# Editing a minibinder against a glutathione S-transferase related protein

The target is a glutathione S-transferase related protein, or possibly one domain of it: MELFGSYTSPFVRHCRIALLETKTKFSFTETDFETSAKLSPAKKVPFLHHNDLRLHDSTSILKYVRDKADERFFADVKDFDQYCLVNTAMDSAINVFLLEREGVTADSVKYVKRQQQRINDILQLMEDKEHAVAYEGPHPFSDGELRLGCFLSWGLFRERFNLDKYPRLQAFVDKLNDYPYFADTDPNRS

The starting design is a 64-residue minibinder with three helices: MTKAELIAEGRRVLAEHRRRHGGSNSPPVLRFESYINQLAASGSPARDAELIEKVQDMVDSFLI

Predicted structure:
């Protein structure tokens, strides 16, 4: 089983955590834009090869890894909805990051401003929720919680936002940083 | 961003990546280093334009 990705992608990080949690034997192949454009129709990471199977999205990879380990993918529909909302915020944040690299900013482009407002509203919604509460699964965090943790950690690492207004999210990230599989996958390894 | 600024950014991003990830010599890392070095050695406007785009793409790929 071969996972193609980058060390810093929050989507890739979630897949790496799930592979570690399930004790699945895998190799990691570092990948860039040129390689992903050749090997995946999505032209992004992660993607996964296992025998003849080809998976092109972190969500299908997570489902495959969880199903193969006979583990639940999502605690319930609310956990799944959180995962989906966080995916929406992550996609917006990555697109805003890449657009800024080309000089297209929220100050000058209404579409970019709307993407930033979406990210802020989702962060506030996640602040208002309780996280890392008793969840009936084999691991301390659900996939909705891991997706949120990967996003928050990436946003802090890339200075896309801070958590000064979000003390409950900060406490949640601090708790995740004590989790060995989250710590071992930190994009900010020094 | 000037050619010189891009080369400096590329070298900084590559060095930081190697520091964080155990001195990686994966194919993407070696390709990034190669593009930076070719751009630094270039004296042709046409060659510069091509290599600037390649270096910029690699910088963005490693910064995401």
């Amino acid at each position: 089983m071969e996972l193609f990705g980058s060390y810093t992608s929050p989507f890739v990080r979630h897949c790496r955590i799930a592979l570690l949690e399930t004790k699945t034997k895998f190799s990691f192949t570092e990948t860039d834009f040129e390689t992903s454009a050749k090997l995946s129709p999505a032209k992004k990471v992660p993607f996964l090869h296992h025998n003849d199977l080809r998976l092109h999205d972190s969500t299908s990879i997570l489902k495959y890894v969880r199903d193969k380990a006979d583990e639940r993918f999502f605690a319930d529909v609310k956990d799944f909805d959180q995962y989906c909302l966080v995916n929406t915020a992550m996609d917006s944040a990555i697109n805003v990051f890449l657009l800024e690299r080309e000089g297209v900013t929220a100050d000058s482009v209404k579409y970019v401003k709307r993407q930033q407002q979406r990210i802020n509203d989702i962060l506030q919604l996640m602040e208002d929720k309780e996280h890392a509460v008793a969840y009936e699964g084999p691991h301390p965090f659900s996939d909705g919680e891991l997706r949120l943790g990967c996003f928050l950690s990436w946003g802090l690492f890339r200075e896309r936002f801070n958590l000064d207004k979000y003390p409950r999210l900060q406490a949640f990230v601090d708790k995740l940083n004590d989790y060995p599989y989250f710590a071992d996958t930190d994009p900010n390894r020094s | 961003m000037t050619k010189a600024e891009l080369i400096a950014e590329g070298r900084r991003v590559l060095a930081e990546h190697r520091r964080r990830h155990g001195g990686s010599n994966s194919p993407p890392v070696l390709r990034f280093e190669s593009y930076i070095n070719q751009l630094a050695a270039s004296g042709s406007p046409a060659r510069d334009a091509e290599l600037i785009e390649k270096v910029q793409d690699m910088v963005d790929s490693f910064l995401i």

Every structure here is modeled, and every binding outcome is a prediction from those models.

The binder's first helix and following loop reach target Y7, E30, R101 and the region around F157 and N188. Its second helix lies against target T31 through T35. The third meets target D32, F33, F97, R101 and R158, and the binder's terminal I64 nestles among target F33, I94, F97 and L98.

Each round edits the incumbent, meaning the best design so far.

## Round 1: H21F

What does phenylalanine do in place of histidine in the loop after helix 1?

Prediction: The variant is more likely to bind, by the model. H21 rests against target Y7, while F21 also reaches target T8 and P187. A more hydrophobic ring probably suits this aromatic and proline surface. Binder R20 also loses a close, like-charge approach to target R158. H21F joins the incumbent.

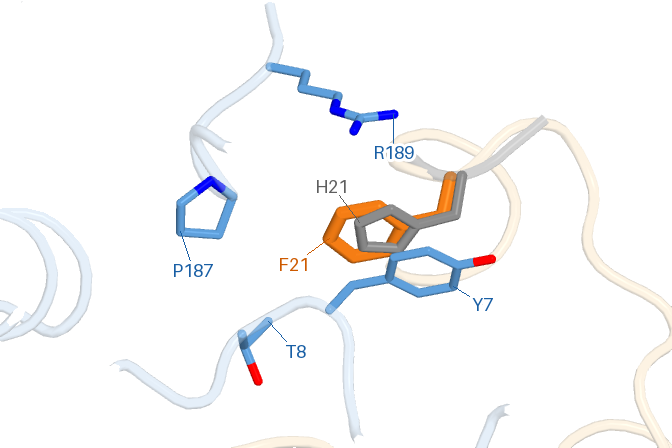
H21F beside target Y7, T8, P187 and R189, with the old side chain gray, the new one orange and target residues blue. Here and below, any dashes link polar atoms that lie close in one sampled model; the description keeps to bonds found in a majority of the models.

## Round 2: F62Y

How does the design respond to a hydroxyl on this helix 3 ring?

Prediction: Predicted affinity decreases, and F62 stays. Either residue hydrogen-bonds through its backbone to target R158. Binder I64 gains a backbone bond to that arginine, but S61 loses its hydrogen bond to target F33, and I64 loses touch with F33 too. The hydroxyl may unsettle its neighbors' fit.

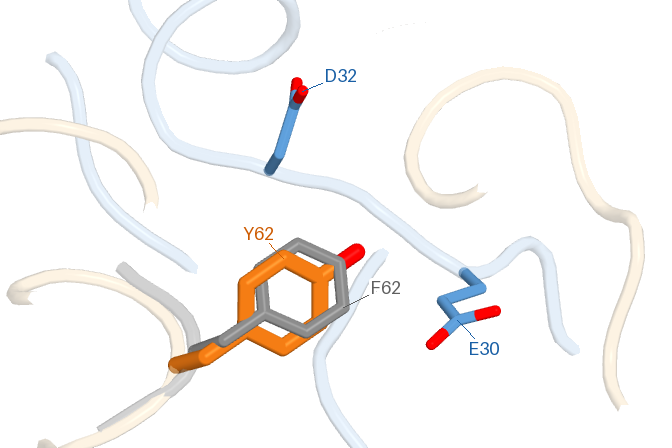
F62Y with target E30 and D32.

## Round 3: R20S

What happens when this helix 1 arginine shrinks to serine?

Prediction: The calculation shows no clear change, so R20 remains. Arginine lies against target F157 and hydrogen-bonds to target N188, whereas serine simply touches target R189. The arginine's contacts appear dispensable.

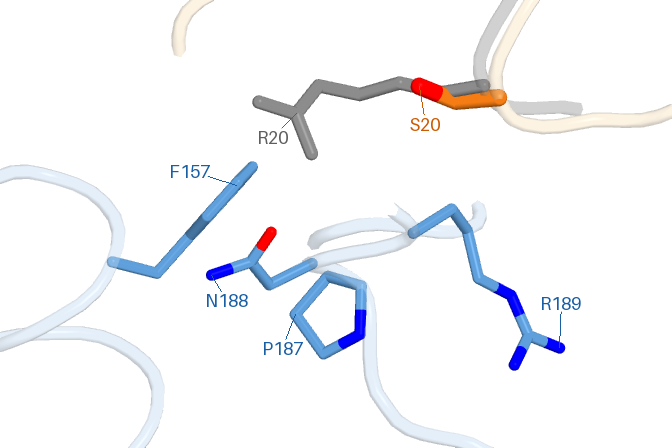
R20S with target F157, P187, N188 and R189.

## Round 4: D60N

What follows from neutralizing this aspartate in helix 3?

Prediction: The edit is expected to hurt and is dropped. D60 forms a salt bridge with target R101. Asparagine offers a hydrogen bond instead and adds contact with target L98, while binder I64 gains a backbone bond to target T8. These gains apparently fail to replace the charge pairing.

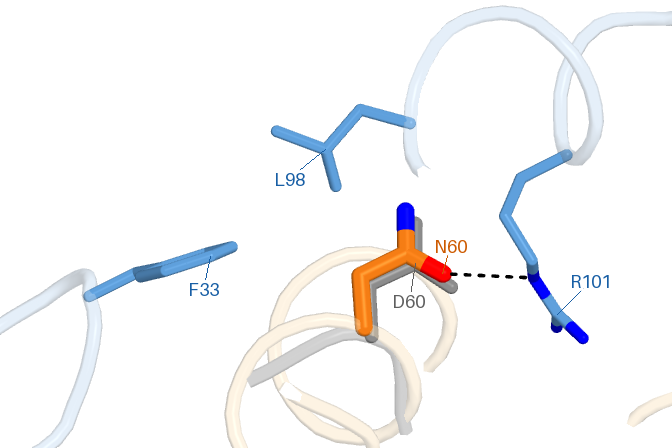
D60N with target F33, L98 and R101.

## Round 5: R20Y

How does tyrosine fare at position 20 in helix 1?

Prediction: It is disfavored by the calculation, and the incumbent stands. Like serine, tyrosine trades target F157 and N188 for contact with target R189. Since serine is tolerated, that trade cannot by itself explain the decline. The rigid, bulky ring may fit poorly.

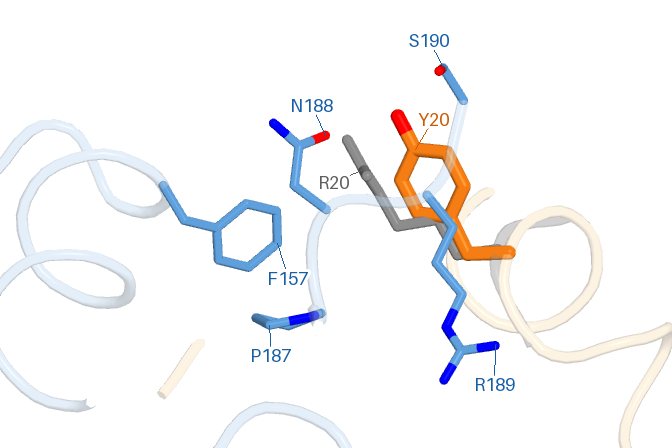
R20Y with target F157 and P187 through S190.

## Round 6: D57M

What is the effect of methionine replacing this helix 3 aspartate?

Prediction: The variant is far less likely to bind, by the model, and is discarded. D57 only grazes target F33, yet with methionine the binder cannot be placed reliably. So faint a contact does not explain so large a loss.

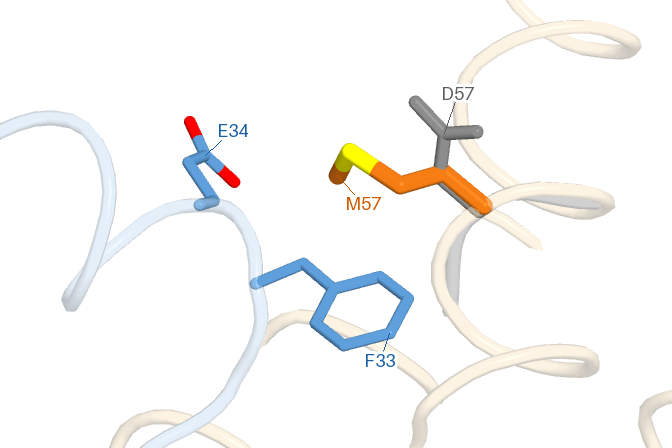
D57M near target F33 and E34, with the variant laid onto the incumbent's pose.

## Round 7: F21G

What if loop position 21 has no side chain?

Prediction: The edit is computed to be unfavorable, so F21 is kept. Glycine has no lasting hold on target Y7, T8 or P187. Binder R20 and S24 lose their hydrogen bonds to target N188 and E30, respectively, and R20 again approaches the like-charged target R158. The ring probably steadies this whole stretch.

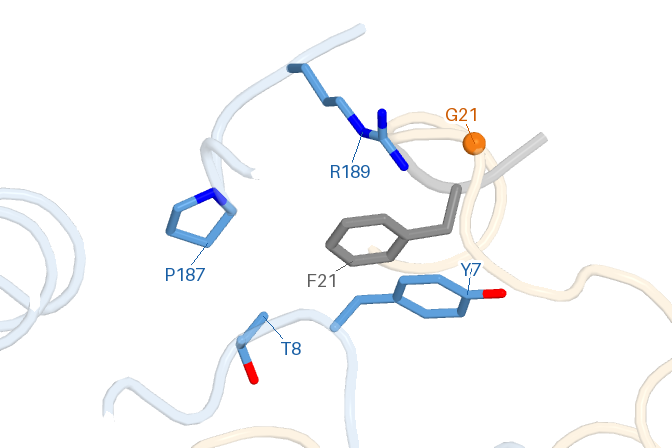
F21G with target Y7, T8, P187 and R189.

## Round 8: V59D

What comes of exchanging this helix 3 valine for aspartate?

Prediction: Predicted affinity falls sharply, and V59 stays. Valine just brushes target R101. An acid might seem a natural partner for that arginine, but the variant yields no trustworthy arrangement of the complex, leaving no contacts to interpret.

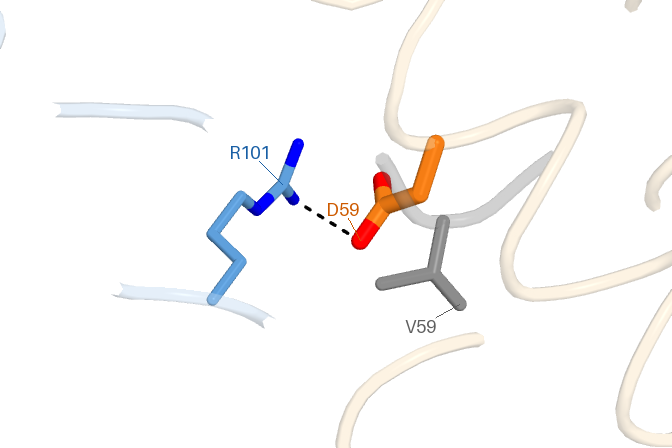
V59D near target R101.

## Round 9: S61F

How does phenylalanine compare with serine at this helix 3 position?

Prediction: The calculation favors it. S61 touches target F33 and hydrogen-bonds to its backbone. F61 gives up that bond but fits among target S6, T31, D32, F33 and V45, probably burying surface that serine leaves open. Binder I64 gains a backbone bond to target R158, while binder R31 loses its salt bridge with target E34. The incumbent now carries H21F and S61F.

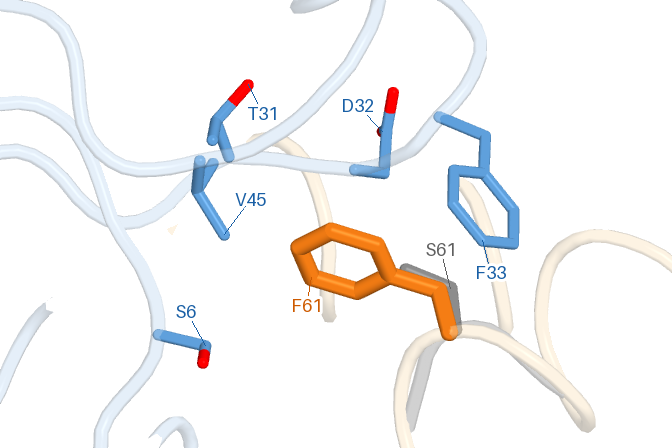
S61F with target S6, T31, D32, F33 and V45.

## Round 10: M58S

What does shortening this helix 3 methionine to serine do?

Prediction: Predicted affinity is about the same, and M58 is retained. Methionine leans on target D32, while serine makes no persistent contact. A nonpolar chain against an acidic residue seems to contribute little.

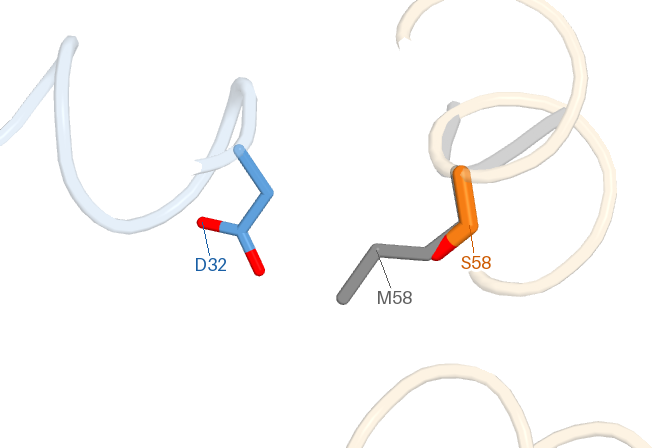
M58S near target D32.

## Round 11: F61M

What happens with methionine at position 61 in helix 3?

Prediction: It is expected to hurt badly, and F61 remains. Methionine keeps target D32 and F33 but loses S6, T31 and V45. Binder R31 regains its salt bridge with target E34 and loses its hydrogen bond to target T35. Hydrophobicity alone seems insufficient, and the ring's broad, flat shape probably matters.

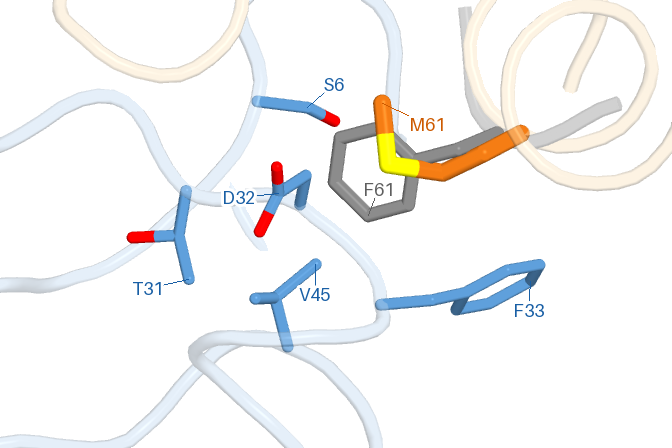
F61M with target S6, T31, D32, F33 and V45.

## Round 12: F61N

How does asparagine fare at the same position?

Prediction: The calculation strongly disfavors it, leaving the incumbent unchanged. Where F61 spans the site between target S6, F33 and V45, the asparagine variant has no dependable docking position. A small polar amide presumably cannot fill the ring's place.

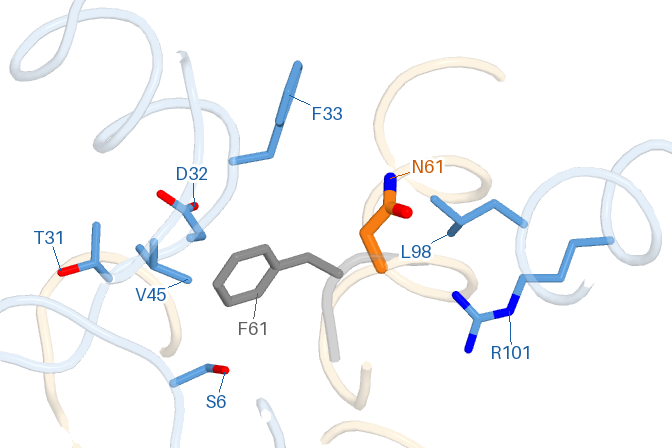
F61N with target S6, T31 through F33, V45, L98 and R101.

## Round 13: E9Q

What follows from neutralizing this glutamate in helix 1?

Prediction: The edit is computed to be roughly neutral and is not adopted. The salt bridge from E9 to target R101 fades to a glancing contact, and binder S26 stops nestling against target E30. Set beside D60N, this suggests that D60 is the arginine's more important partner.

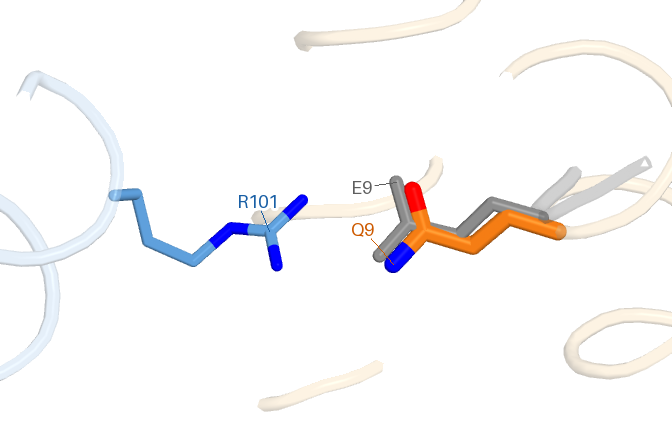
E9Q near target R101.

## Round 14: S24N

What does asparagine do in place of this loop serine?

Prediction: The variant is about as likely to bind, by the model, so S24 stays. Both side chains hydrogen-bond to target E30, although binder S26 loses its packing there. Either small hydrogen-bond donor seems adequate.

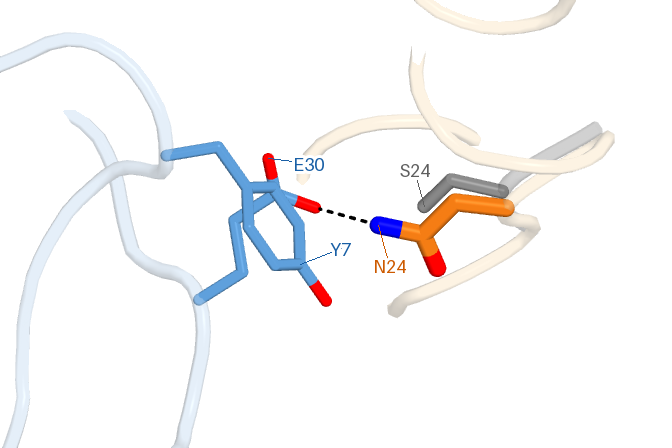
S24N with target Y7 and E30.

## Round 15: V59D

How does aspartate at position 59 fare with F61 now present?

Prediction: It is again computed to be highly unfavorable and is set aside. This time, valine's faint contact with target R101 becomes a salt bridge. Binder R31 also pairs with target E34, and binder D60 reaches target L98. These gains do not explain the outcome. Valine may instead support the binder's own fold.

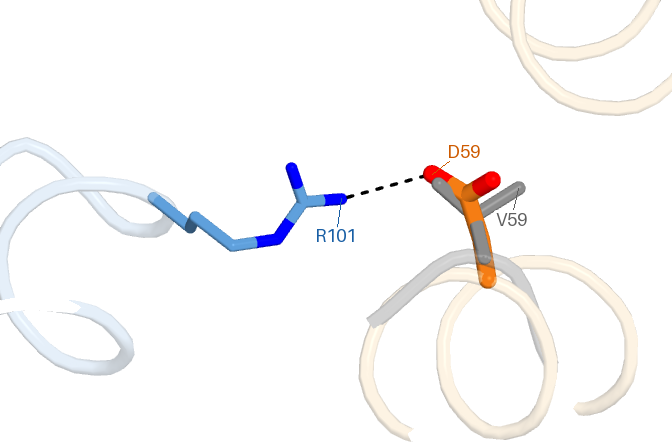
V59D beside target R101.

## Round 16: V59K

What about lysine at that helix 3 position?

Prediction: Predicted affinity drops steeply, and V59 is kept. Lysine brings positive charge close to target R101. Binder L63 loses target F97, while binder R20 gains a hydrogen bond to the backbone of target R189. Repulsion may contribute, but aspartate is also costly, so losing the nonpolar valine is the likelier shared cause.

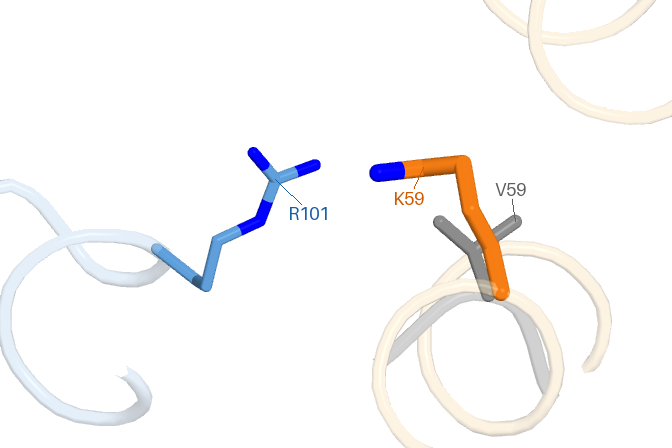
V59K near target R101.

## Round 17: R31V

What is the effect of replacing this helix 2 arginine with valine?

Prediction: The edit is expected to hurt greatly, so R31 remains. Arginine forms a salt bridge with target D32 and a hydrogen bond with target T35, while valine keeps no stable contact. This acidic patch appears to need a long, positive partner.

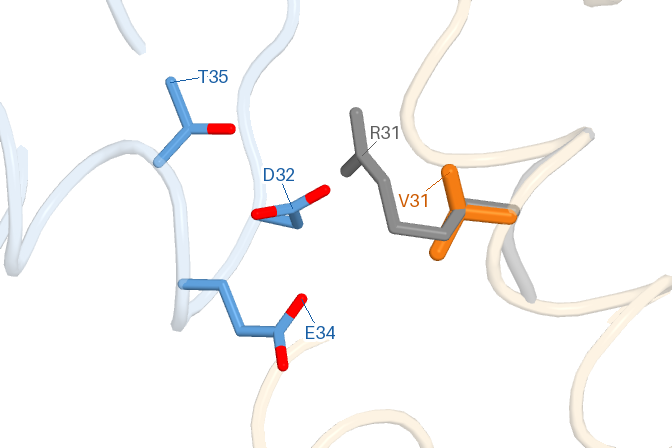
R31V with target D32, E34 and T35.

## Round 18: F21Y

How does the design respond to a hydroxyl on the loop's ring?

Prediction: The calculation has no clear preference, and F21 stays. Tyrosine preserves the contacts with target Y7, T8 and P187 and hydrogen-bonds to the backbone of P187. Binder R20 also bonds to the backbone of target R189. The extra bonds bring no evident gain, suggesting that the ring does the work.

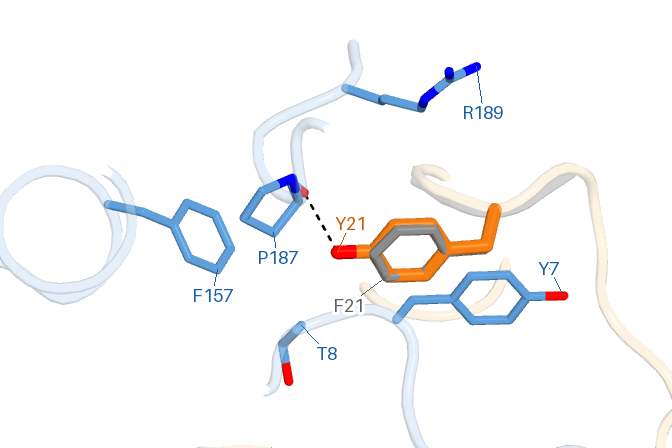
F21Y with target Y7, T8, F157, P187 and R189.

## The final design

The best design overall carries H21F and S61F: MTKAELIAEGRRVLAEHRRRFGGSNSPPVLRFESYINQLAASGSPARDAELIEKVQDMVDFFLI

It is far more likely to bind than the starting design, by the model, and its interface is predicted with confidence.

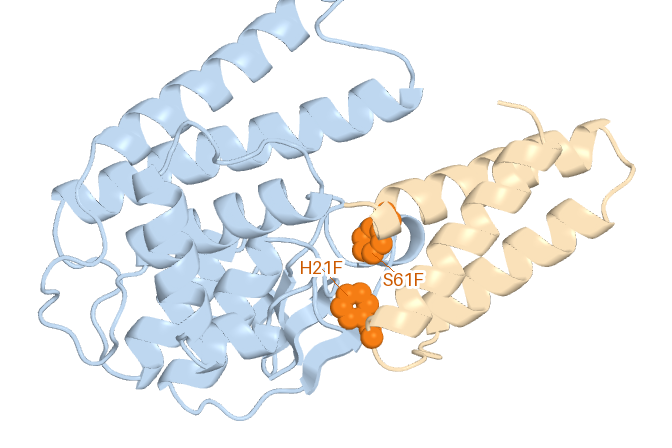
The whole final complex, with the target pale blue, the binder pale orange and side chains that differ from the start as orange spheres.

## What this target wants from a binder

The predictions favor two aromatic anchors. Binder position 61 does best with phenylalanine among target S6, T31, D32, F33 and V45. Position 21 takes phenylalanine or tyrosine against target Y7, T8 and P187. They also favor two charge pairs: binder R31 with target D32, and binder D60 with target R101. Binder L63 and I64 cover the hydrophobic patch around target F97, though neither is tested by an edit.

Binder positions 9, 20, 24 and 58 tolerate E9Q, R20S, S24N and M58S individually. The calculations argue against tyrosine at 20 or 62, glycine at 21, valine at 31, asparagine at 60, and methionine or asparagine at 61. They also favor keeping D57 and keeping charge away from position 59, even though the original residues at both positions hardly meet the target.